# Substitutions in a nanobody against a Lactobacillus PTS EIIA protein

The target is a PTS EIIA type-2 domain-containing protein from Lactobacillus.

Target sequence: MKIDERFEKISYTNQSNLIDQISDLIMKKEPRLSKKAILQDIDVRNKLGEGLMSSTVLSMHIQDKLVQHDMVLYINLNRSFSYSSMTLHQKFNINKLVIIVVNPEHQLDHLSKLEDFIEN

Starting nanobody sequence: QVQLQESGGGLVQAGGSLRLSCTTSGFSISSYFMSWFRQAPGEEREFVGAISSNGDITYYADSVKGRFTISRDNAKNTFYLQMNSLKTEDTAVYYCAAALAISVDPAEYDYWGQGTQVTVSS

Modelled complex:
């Protein structure tokens, strides 16, 4: 199954609003997922590890059996937020997000647009 | 098909140096955090160090800081581990691994090489 790769822009105000906007984008494509389920999926994955991909790019994984079509959202933020890495014990200014929404029963697909997204 | 292949392992005397390479095919390493792990007989896989996709983050286990250096050449699809001041406790099979984000947990890595043996004699 080929992963759907989409680009979005988000106006950042605070973490709660950011998560709300991300959840809304996901629910547009995956209407069987509730906002509560998305928040729980994010929380579960965050306990397994952090999503720091580079000094400015952070990923979030949502793994849910209700996902019909695997997707990734490449999000540009209008302003950065400070992220404290638990692994590295450093703060980073994040201005890009990679939101990975997959059914755990599917094989991991190749993210063909990720390299350009991280570099630009 | 994604494949990772380590090379450069061998026998070296304590205090010596060795350089490991990891060449990938089936994908560009430019999108991945690349990491080295090692495993001694009877032990679990142990994190050695990692480098972010564009190289702006490097991170090392305390046991190797100052002695090991990780680098990457994305144009050659190759990832390196320079090991200096080797100790007998560095003896292990060394694995390269790829994941989208930083982790010290082997369970978080999507792709693994076959491993290359490094043996440090006294």
């Amino acid at each position: 199954m080929k992963i759907d790769e989409r680009f979005e822009k988000i106006s950042y105000t605070n973490q709660s609003n950011l998560i709300d906007q991300i959840s809304d984008l996901i629910m547009k494509k995956e209407p069987r997922l509730s906002k509560k389920a998305i928040l729980q999926d994010i929380d579960v994955r965050n306990k397994l590890g952090e999503g720091l991909m580079s000094s400015t790019v952070l990923s979030m994984h949502i793994q849910d059996k209700l996902v019909q079509h695997d997707m990734v959202l490449y999000i540009n933020l209008n302003r950065s937020f400070s992220y404290s890495s638990m692994t590295l014990h450093q703060k980073f200014n994040i201005n890009k997000l990679v939101i990975i929404v997959v059914n755990p029963e599917h094989q991991l697909d190749h993210l063909s647009k990720l390299e350009d997204f991280i570099e630009n | 098909q994604v494949q990772l292949q380590e090379s450069g392992g061998g026998l070296v005397q304590a205090g010596g140096s060795l350089r490991l390479s990891c060449t990938t095919s089936g994908f560009s390493i430019s999108s991945y955090f690349m990491s080295w792990f090692r495993q001694a007989p009877g032990e679990e896989r142990e994190f050695v160090g990692a480098i972010s996709s564009n190289g702006d983050i490097t991170y090392y286990a305390d046991s190797v800081k100052g002695r090991f250096t990780i680098s990457r050449d994305n144009a050659k699809n190759t990832f390196y581990l320079q090991m200096n001041s080797l100790k007998t406790e560095d003896t292990a099979v060394y694995y390269c691994a790829a994941a989208l984000a930083i982790s010290v947990d082997p369970a978080e890595y999507d792709y693994w090489g076959q491993g290359t043996q490094v043996t440090v004699s006294s």

All structures and effects described here come from comparing computational predictions, and none has been measured.

## Round 1: S52V

S52V replaces a CDR2 serine that grazes target Met53 and Ser54. The variant is predicted to bind much more weakly, so the starting design remains the parent. No reliable pose emerges, but a branched side chain may be too bulky this close to the target loop.

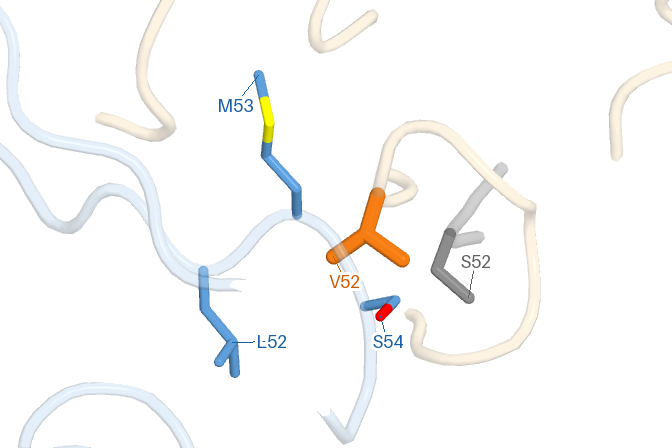
S52V beside target Leu52, Met53 and Ser54, with the old side chain gray, the new one orange and target residues blue. Each close-up shows one of several predicted models, with close polar atoms joined by dashes; some don't hold up in repeat predictions, and the text doesn't count them.

## Round 2: Y59V

Y59V removes a CDR2 tyrosine that rests against target Thr87 and Leu88 and hydrogen-bonds to the Thr87 backbone. The substitution is predicted to impair binding. Valine's placement is uncertain, though it probably lacks the reach for these contacts and has no hydroxyl to offer.

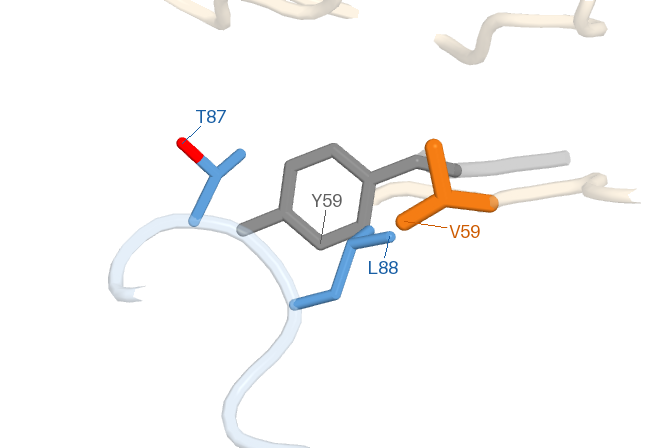
Y59V with target Thr87 and Leu88.

## Round 3: E108L

In CDR3, E108L replaces a glutamate that forms a salt bridge with target Arg45. This design is predicted to bind more tightly and becomes the parent. The leucine lies against target Leu48, suggesting that hydrophobic contact is worth more here than a charge pair competing with water.

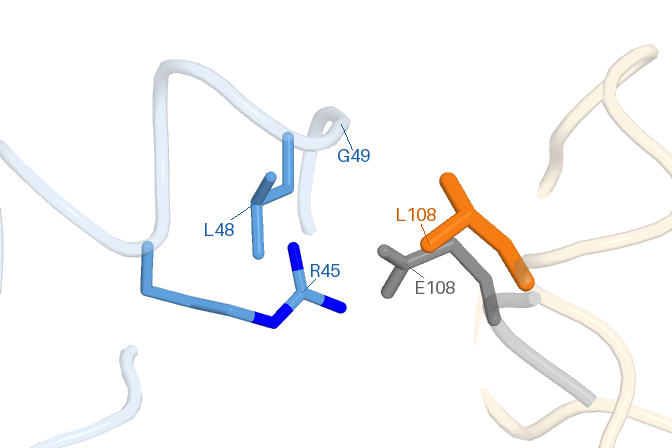
E108L with target Arg45, Leu48 and Gly49.

## Round 4: F33Y

F33Y adds a hydroxyl to the CDR1 ring that contacts target Met53. Predicted binding is much weaker. The tyrosine still meets Met53, so the contacts do not explain the loss; burying a polar group without a partner is one possibility.

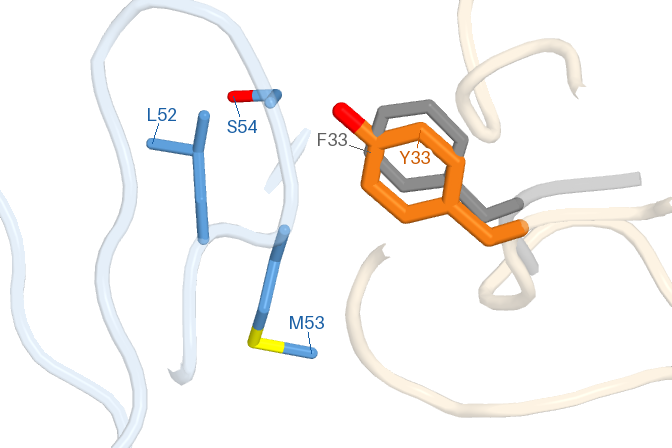
F33Y with target Leu52, Met53 and Ser54.

## Round 5: I102Y

I102Y enlarges a CDR3 residue that touches target Glu50, Leu52 and Thr87 and shares a backbone hydrogen bond with Leu52. It is predicted to impair binding severely. The complex cannot be modelled with confidence, perhaps because the ring does not fit between the two target loops.

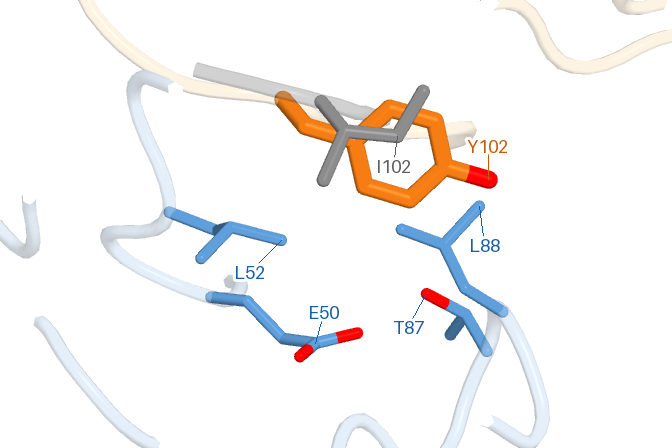
I102Y with target Glu50, Leu52, Thr87 and Leu88.

## Round 6: S31M

S31M lengthens a CDR1 serine that contacts target Leu114 and hydrogen-bonds to the Glu115 backbone. The variant is predicted to bind far more weakly. Methionine touches target Leu111 and Leu114 but forfeits the hydrogen bond. Although CDR2 gains contacts, binder Leu100 and Ile102 lose theirs with target Met53 and Leu52, respectively, so the longer side chain may unseat CDR3.

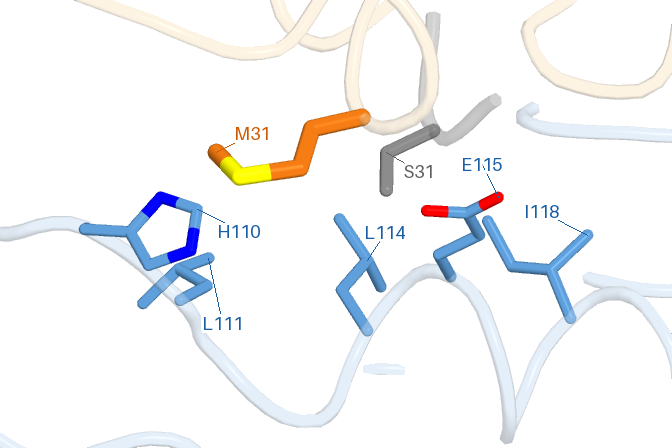
S31M with target His110, Leu111, Leu114, Glu115 and Ile118.

## Round 7: S52G/Y59R

S52G/Y59R alters both the CDR2 serine near target Met53 and Ser54 and the tyrosine on target Thr87 and Leu88. Together they are predicted to impair binding greatly. There is no dependable pose and the effects cannot be separated, although round 2 makes loss of the tyrosine a plausible contributor.

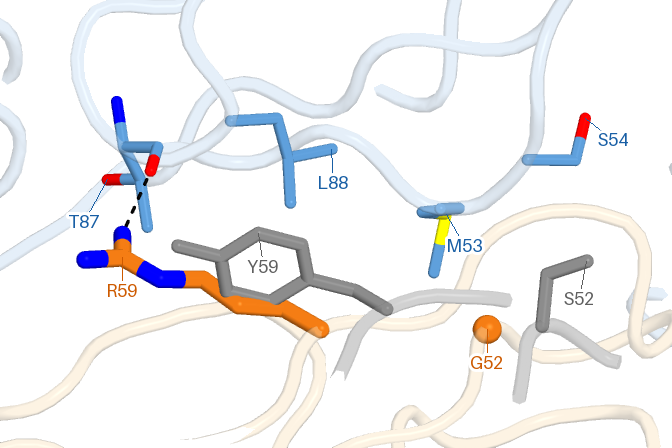
S52G/Y59R with target Met53, Ser54, Thr87 and Leu88.

## Round 8: S53L

S53L replaces a CDR2 serine in light contact with target Met53 and Ile118. The result is predicted to bind more weakly. Leucine meets target Met53, Leu114 and Ile118 and makes a backbone hydrogen bond with Met53, but binder Ser31 loses its bond to target Glu115. The added bulk may displace CDR1 from the target helix.

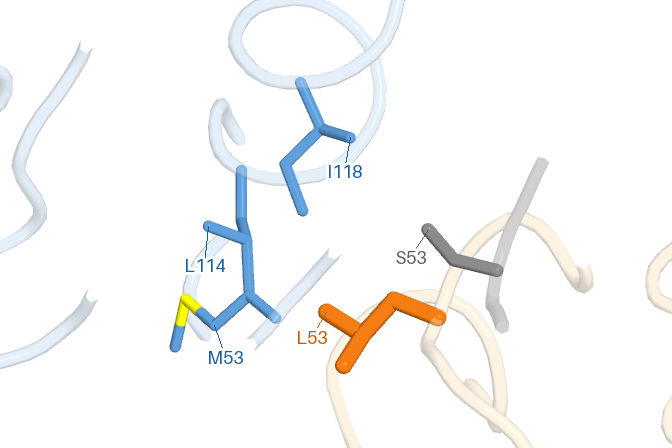
S53L with target Met53, Leu114 and Ile118.

## Round 9: F33V

F33V shrinks the CDR1 side chain lying on target Met53. Predicted binding is essentially unchanged, and the parent is retained. Valine keeps that contact, while gains at binder Ser52, Ser53 and Leu100 appear to offset losses at Ser31 and Ile102. Taken with F33Y, this suggests that nonpolar character matters more here than aromaticity.

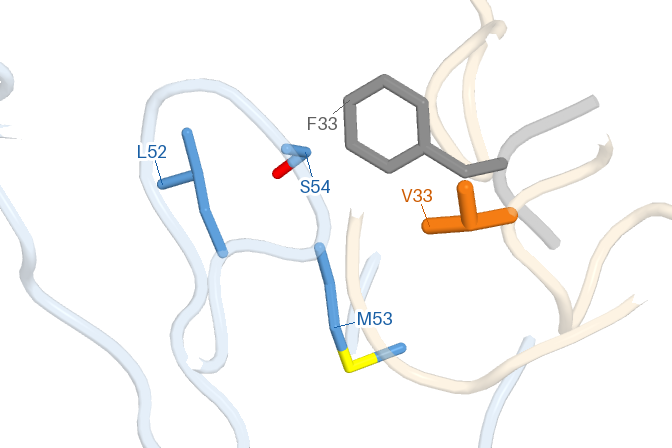
F33V with target Leu52, Met53 and Ser54.

## Round 10: Y59E

Y59E puts a carboxylate in place of the CDR2 ring that engages target Thr87 and Leu88. The substitution is predicted to impair binding. Glutamate still touches Leu88 but loses both the packing and the hydrogen bond with Thr87. As with valine, the likely cost is tyrosine's combination of a broad surface and a hydrogen-bond donor.

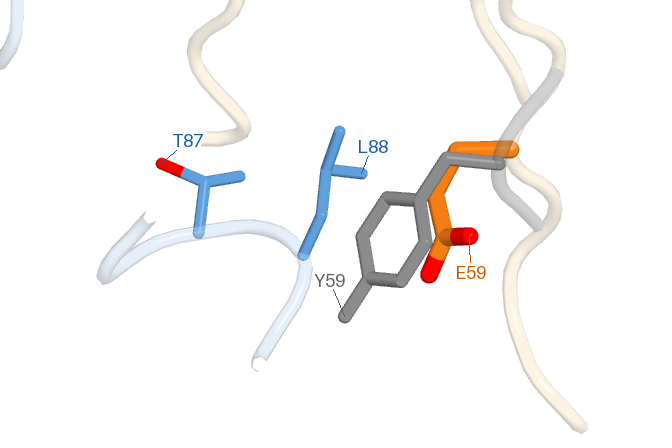
Y59E with target Thr87 and Leu88.

## Round 11: N54I/A101G

N54I/A101G changes a CDR2 asparagine that skims target Ser54 and a CDR3 alanine resting on target Gly51. The pair is predicted to improve binding and joins E108L in the parent.

Binder Ile54 now presses against target Ser54, while Gly101 only brushes the loop. Binder Ser53 gains hydrogen bonds to the target Met53 backbone, and binder Phe33 reaches target Leu52. In exchange, binder Ile102 gives up its hold on Leu52 and its packing with target Glu50. The grip on this loop seems to move toward CDR1 and CDR2, but neither substitution can be credited alone.

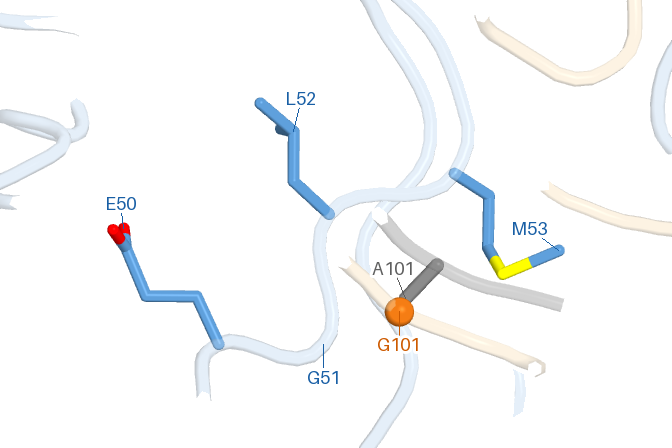
A101G with target Glu50, Gly51, Leu52 and Met53.

## Round 12: G101H

G101H adds a ring where the CDR3 glycine lightly touches target Glu50 through Met53. The variant is predicted to bind more weakly. Histidine contacts target Gly51 and His61 and hydrogen-bonds to Ser59 and His61, while the round 11 changes at binder Phe33, Ser53 and Ile102 reverse. The new bonds may not repay the cost of accommodating a large polar side chain.

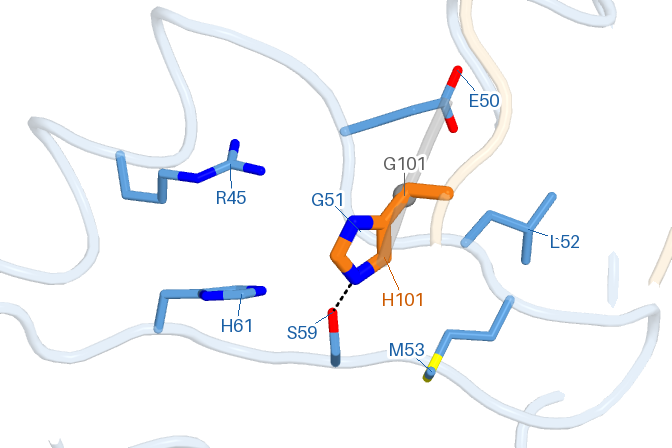
G101H with target Arg45, Glu50, Gly51, Leu52, Met53, Ser59 and His61.

## Round 13: S30G

S30G removes a CDR1 side chain that sits against target Glu115. This is predicted to improve binding, and the substitution is carried forward. Glycine makes only glancing contact with target Glu115 and Ile118. No new interaction explains the gain, which might reflect less crowding or greater backbone freedom.

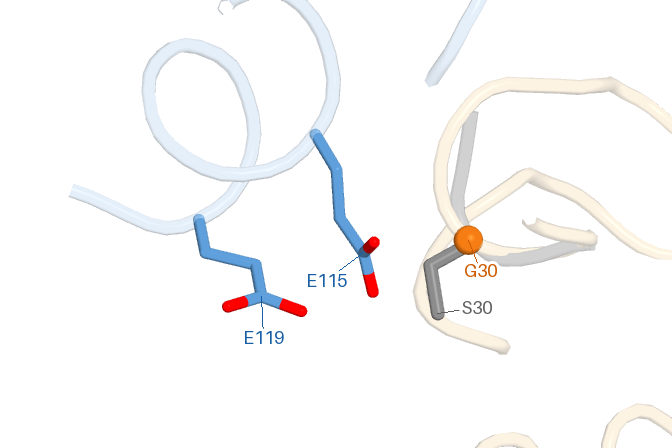
S30G with target Glu115 and Glu119.

## Round 14: G101A/D105N

In CDR3, G101A/D105N restores alanine where glycine skirts target Glu50 through Met53, and neutralizes an aspartate at the edge of target Leu48. The design is predicted to bind about as tightly as the parent, which is kept. Binder Asn105 remains peripheral, Ala101 rests on target Gly51, and binder Phe33, Ser53 and Ile102 return to their earlier contacts. The two arrangements may be nearly equivalent, unless the substitutions offset each other.

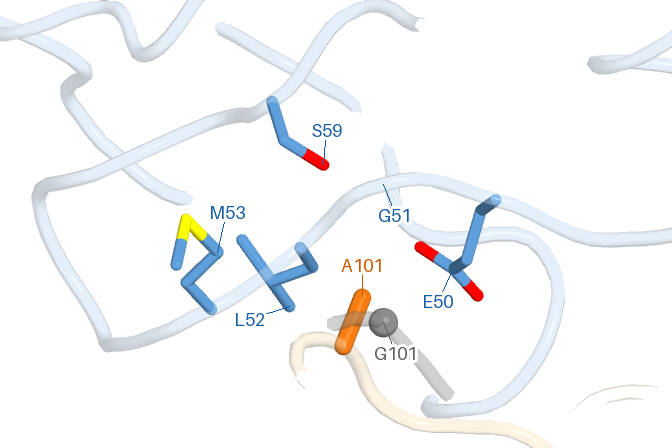
G101A with target Glu50, Gly51, Leu52, Met53 and Ser59.

## Round 15: S53Y

S53Y replaces the CDR2 serine that now hydrogen-bonds to the target Met53 backbone through both its hydroxyl and its main chain. Much weaker binding is predicted. Tyrosine keeps the main-chain bond and touches target Met53, Leu114, Glu115 and Ile118, but the pose shifts and binder Ser28, Ser31 and Leu100 lose contacts. As with leucine, bulk here seems to disrupt more than it adds.

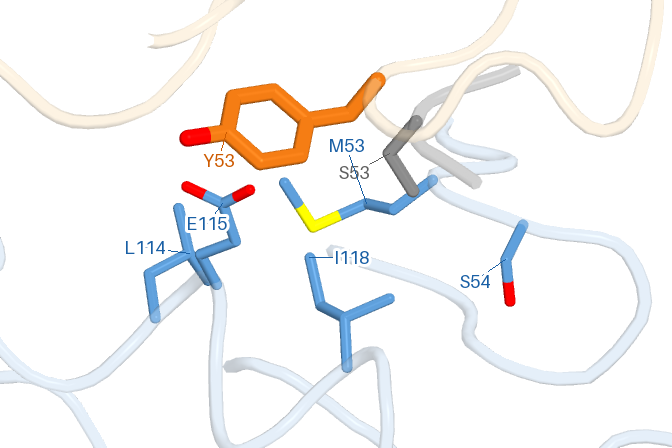
S53Y with target Met53, Ser54, Leu114, Glu115 and Ile118.

## Round 16: D56Y

D56Y replaces a CDR2 aspartate that lies against target Ser54 and Ser55 and hydrogen-bonds to the latter's backbone and side chain. It is predicted to impair binding sharply. Tyrosine retains only the Ser54 contact, and the nanobody moves, gaining contacts elsewhere while losing some at its own Ser28, Ser31 and Ser53. The compact carboxylate probably anchors the loop in a way that a large ring cannot.

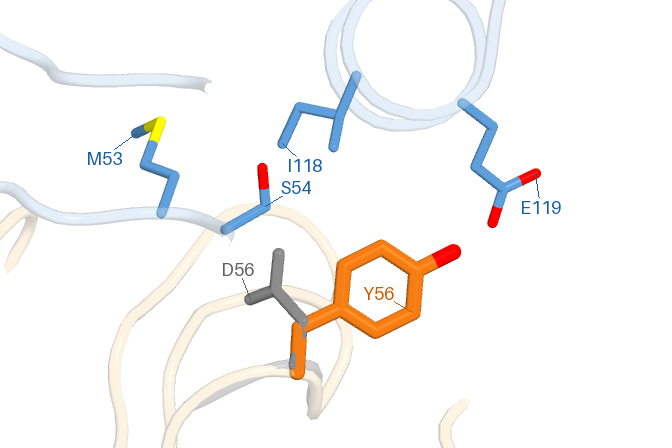
D56Y with target Met53, Ser54, Ile118 and Glu119, the old binder superimposed on the new pose.

## Round 17: F27Q

F27Q exchanges a CDR1 phenylalanine that scarcely reaches target His110 for a polar residue. The change is predicted to leave binding much the same and is not adopted. Glutamine settles against His110 and binder Ser31 against target Glu115, apparently with little net benefit.

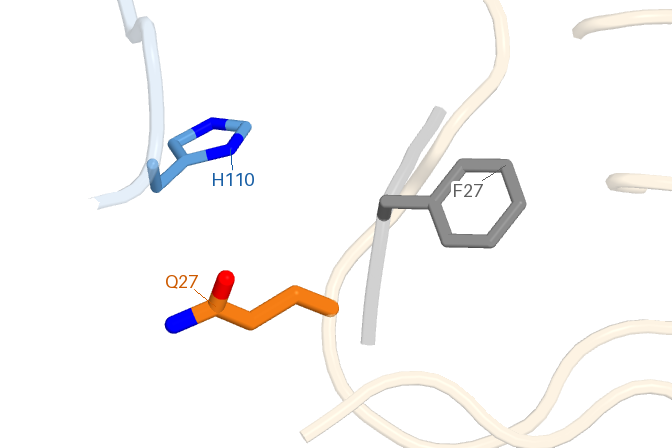
F27Q with target His110.

## The final design and what the target favors

The best design is S30G/N54I/A101G/E108L, reached in round 13. It is predicted to bind much more tightly than the starting nanobody, and its interface is modelled with confidence.

Final sequence: QVQLQESGGGLVQAGGSLRLSCTTSGFSIGSYFMSWFRQAPGEEREFVGAISSIGDITYYADSVKGRFTISRDNAKNTFYLQMNSLKTEDTAVYYCAAALGISVDPALYDYWGQGTQVTVSS

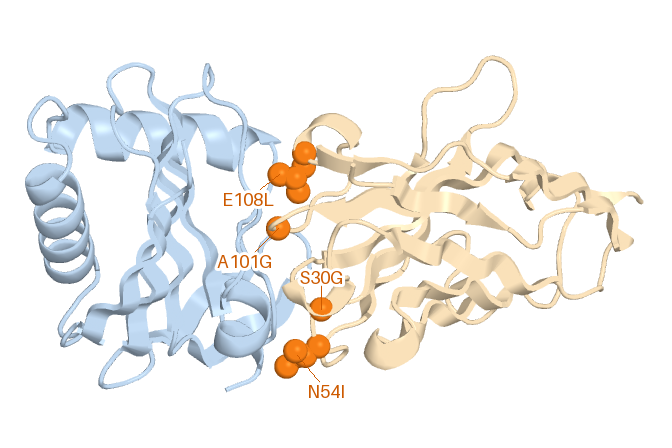
The final complex, with the target pale blue, the binder pale orange and side chains that differ from the start as orange spheres.

The predictions favor a binder that grips the target loop from Gly49 to Ser55 with hydrogen bonds surrounded by nonpolar packing. In CDR2, they favor small serines at 52 and 53, aspartate at 56 to bond with target Ser55, and tyrosine at 59 to span target Thr87 and Leu88. Binder Ile57, which is never varied, bridges these two target loops. Isoleucine at 54 is favored in combination with glycine at 101, where alanine also appears acceptable.

In CDR1, the predictions favor glycine at 30 and serine at 31 beside the target helix, with binder Ser28 bonding to target Glu115. Position 33 suits a nonpolar residue, phenylalanine or valine, against target Met53. In CDR3, Leu100 contributes packing and backbone hydrogen bonds, Ile102 and Ser103 bond to the target backbone, and leucine at 108 against target Leu48 is preferred to the salt bridge.

The changes to avoid are added bulk at binder positions 31, 52, 53, 56 and 102, histidine at 101, tyrosine at 33 and loss of Tyr59. Larger side chains repeatedly gain local contacts while others are lost and predicted binding weakens, so the fit of the three binder loops together appears to matter more than any added contact.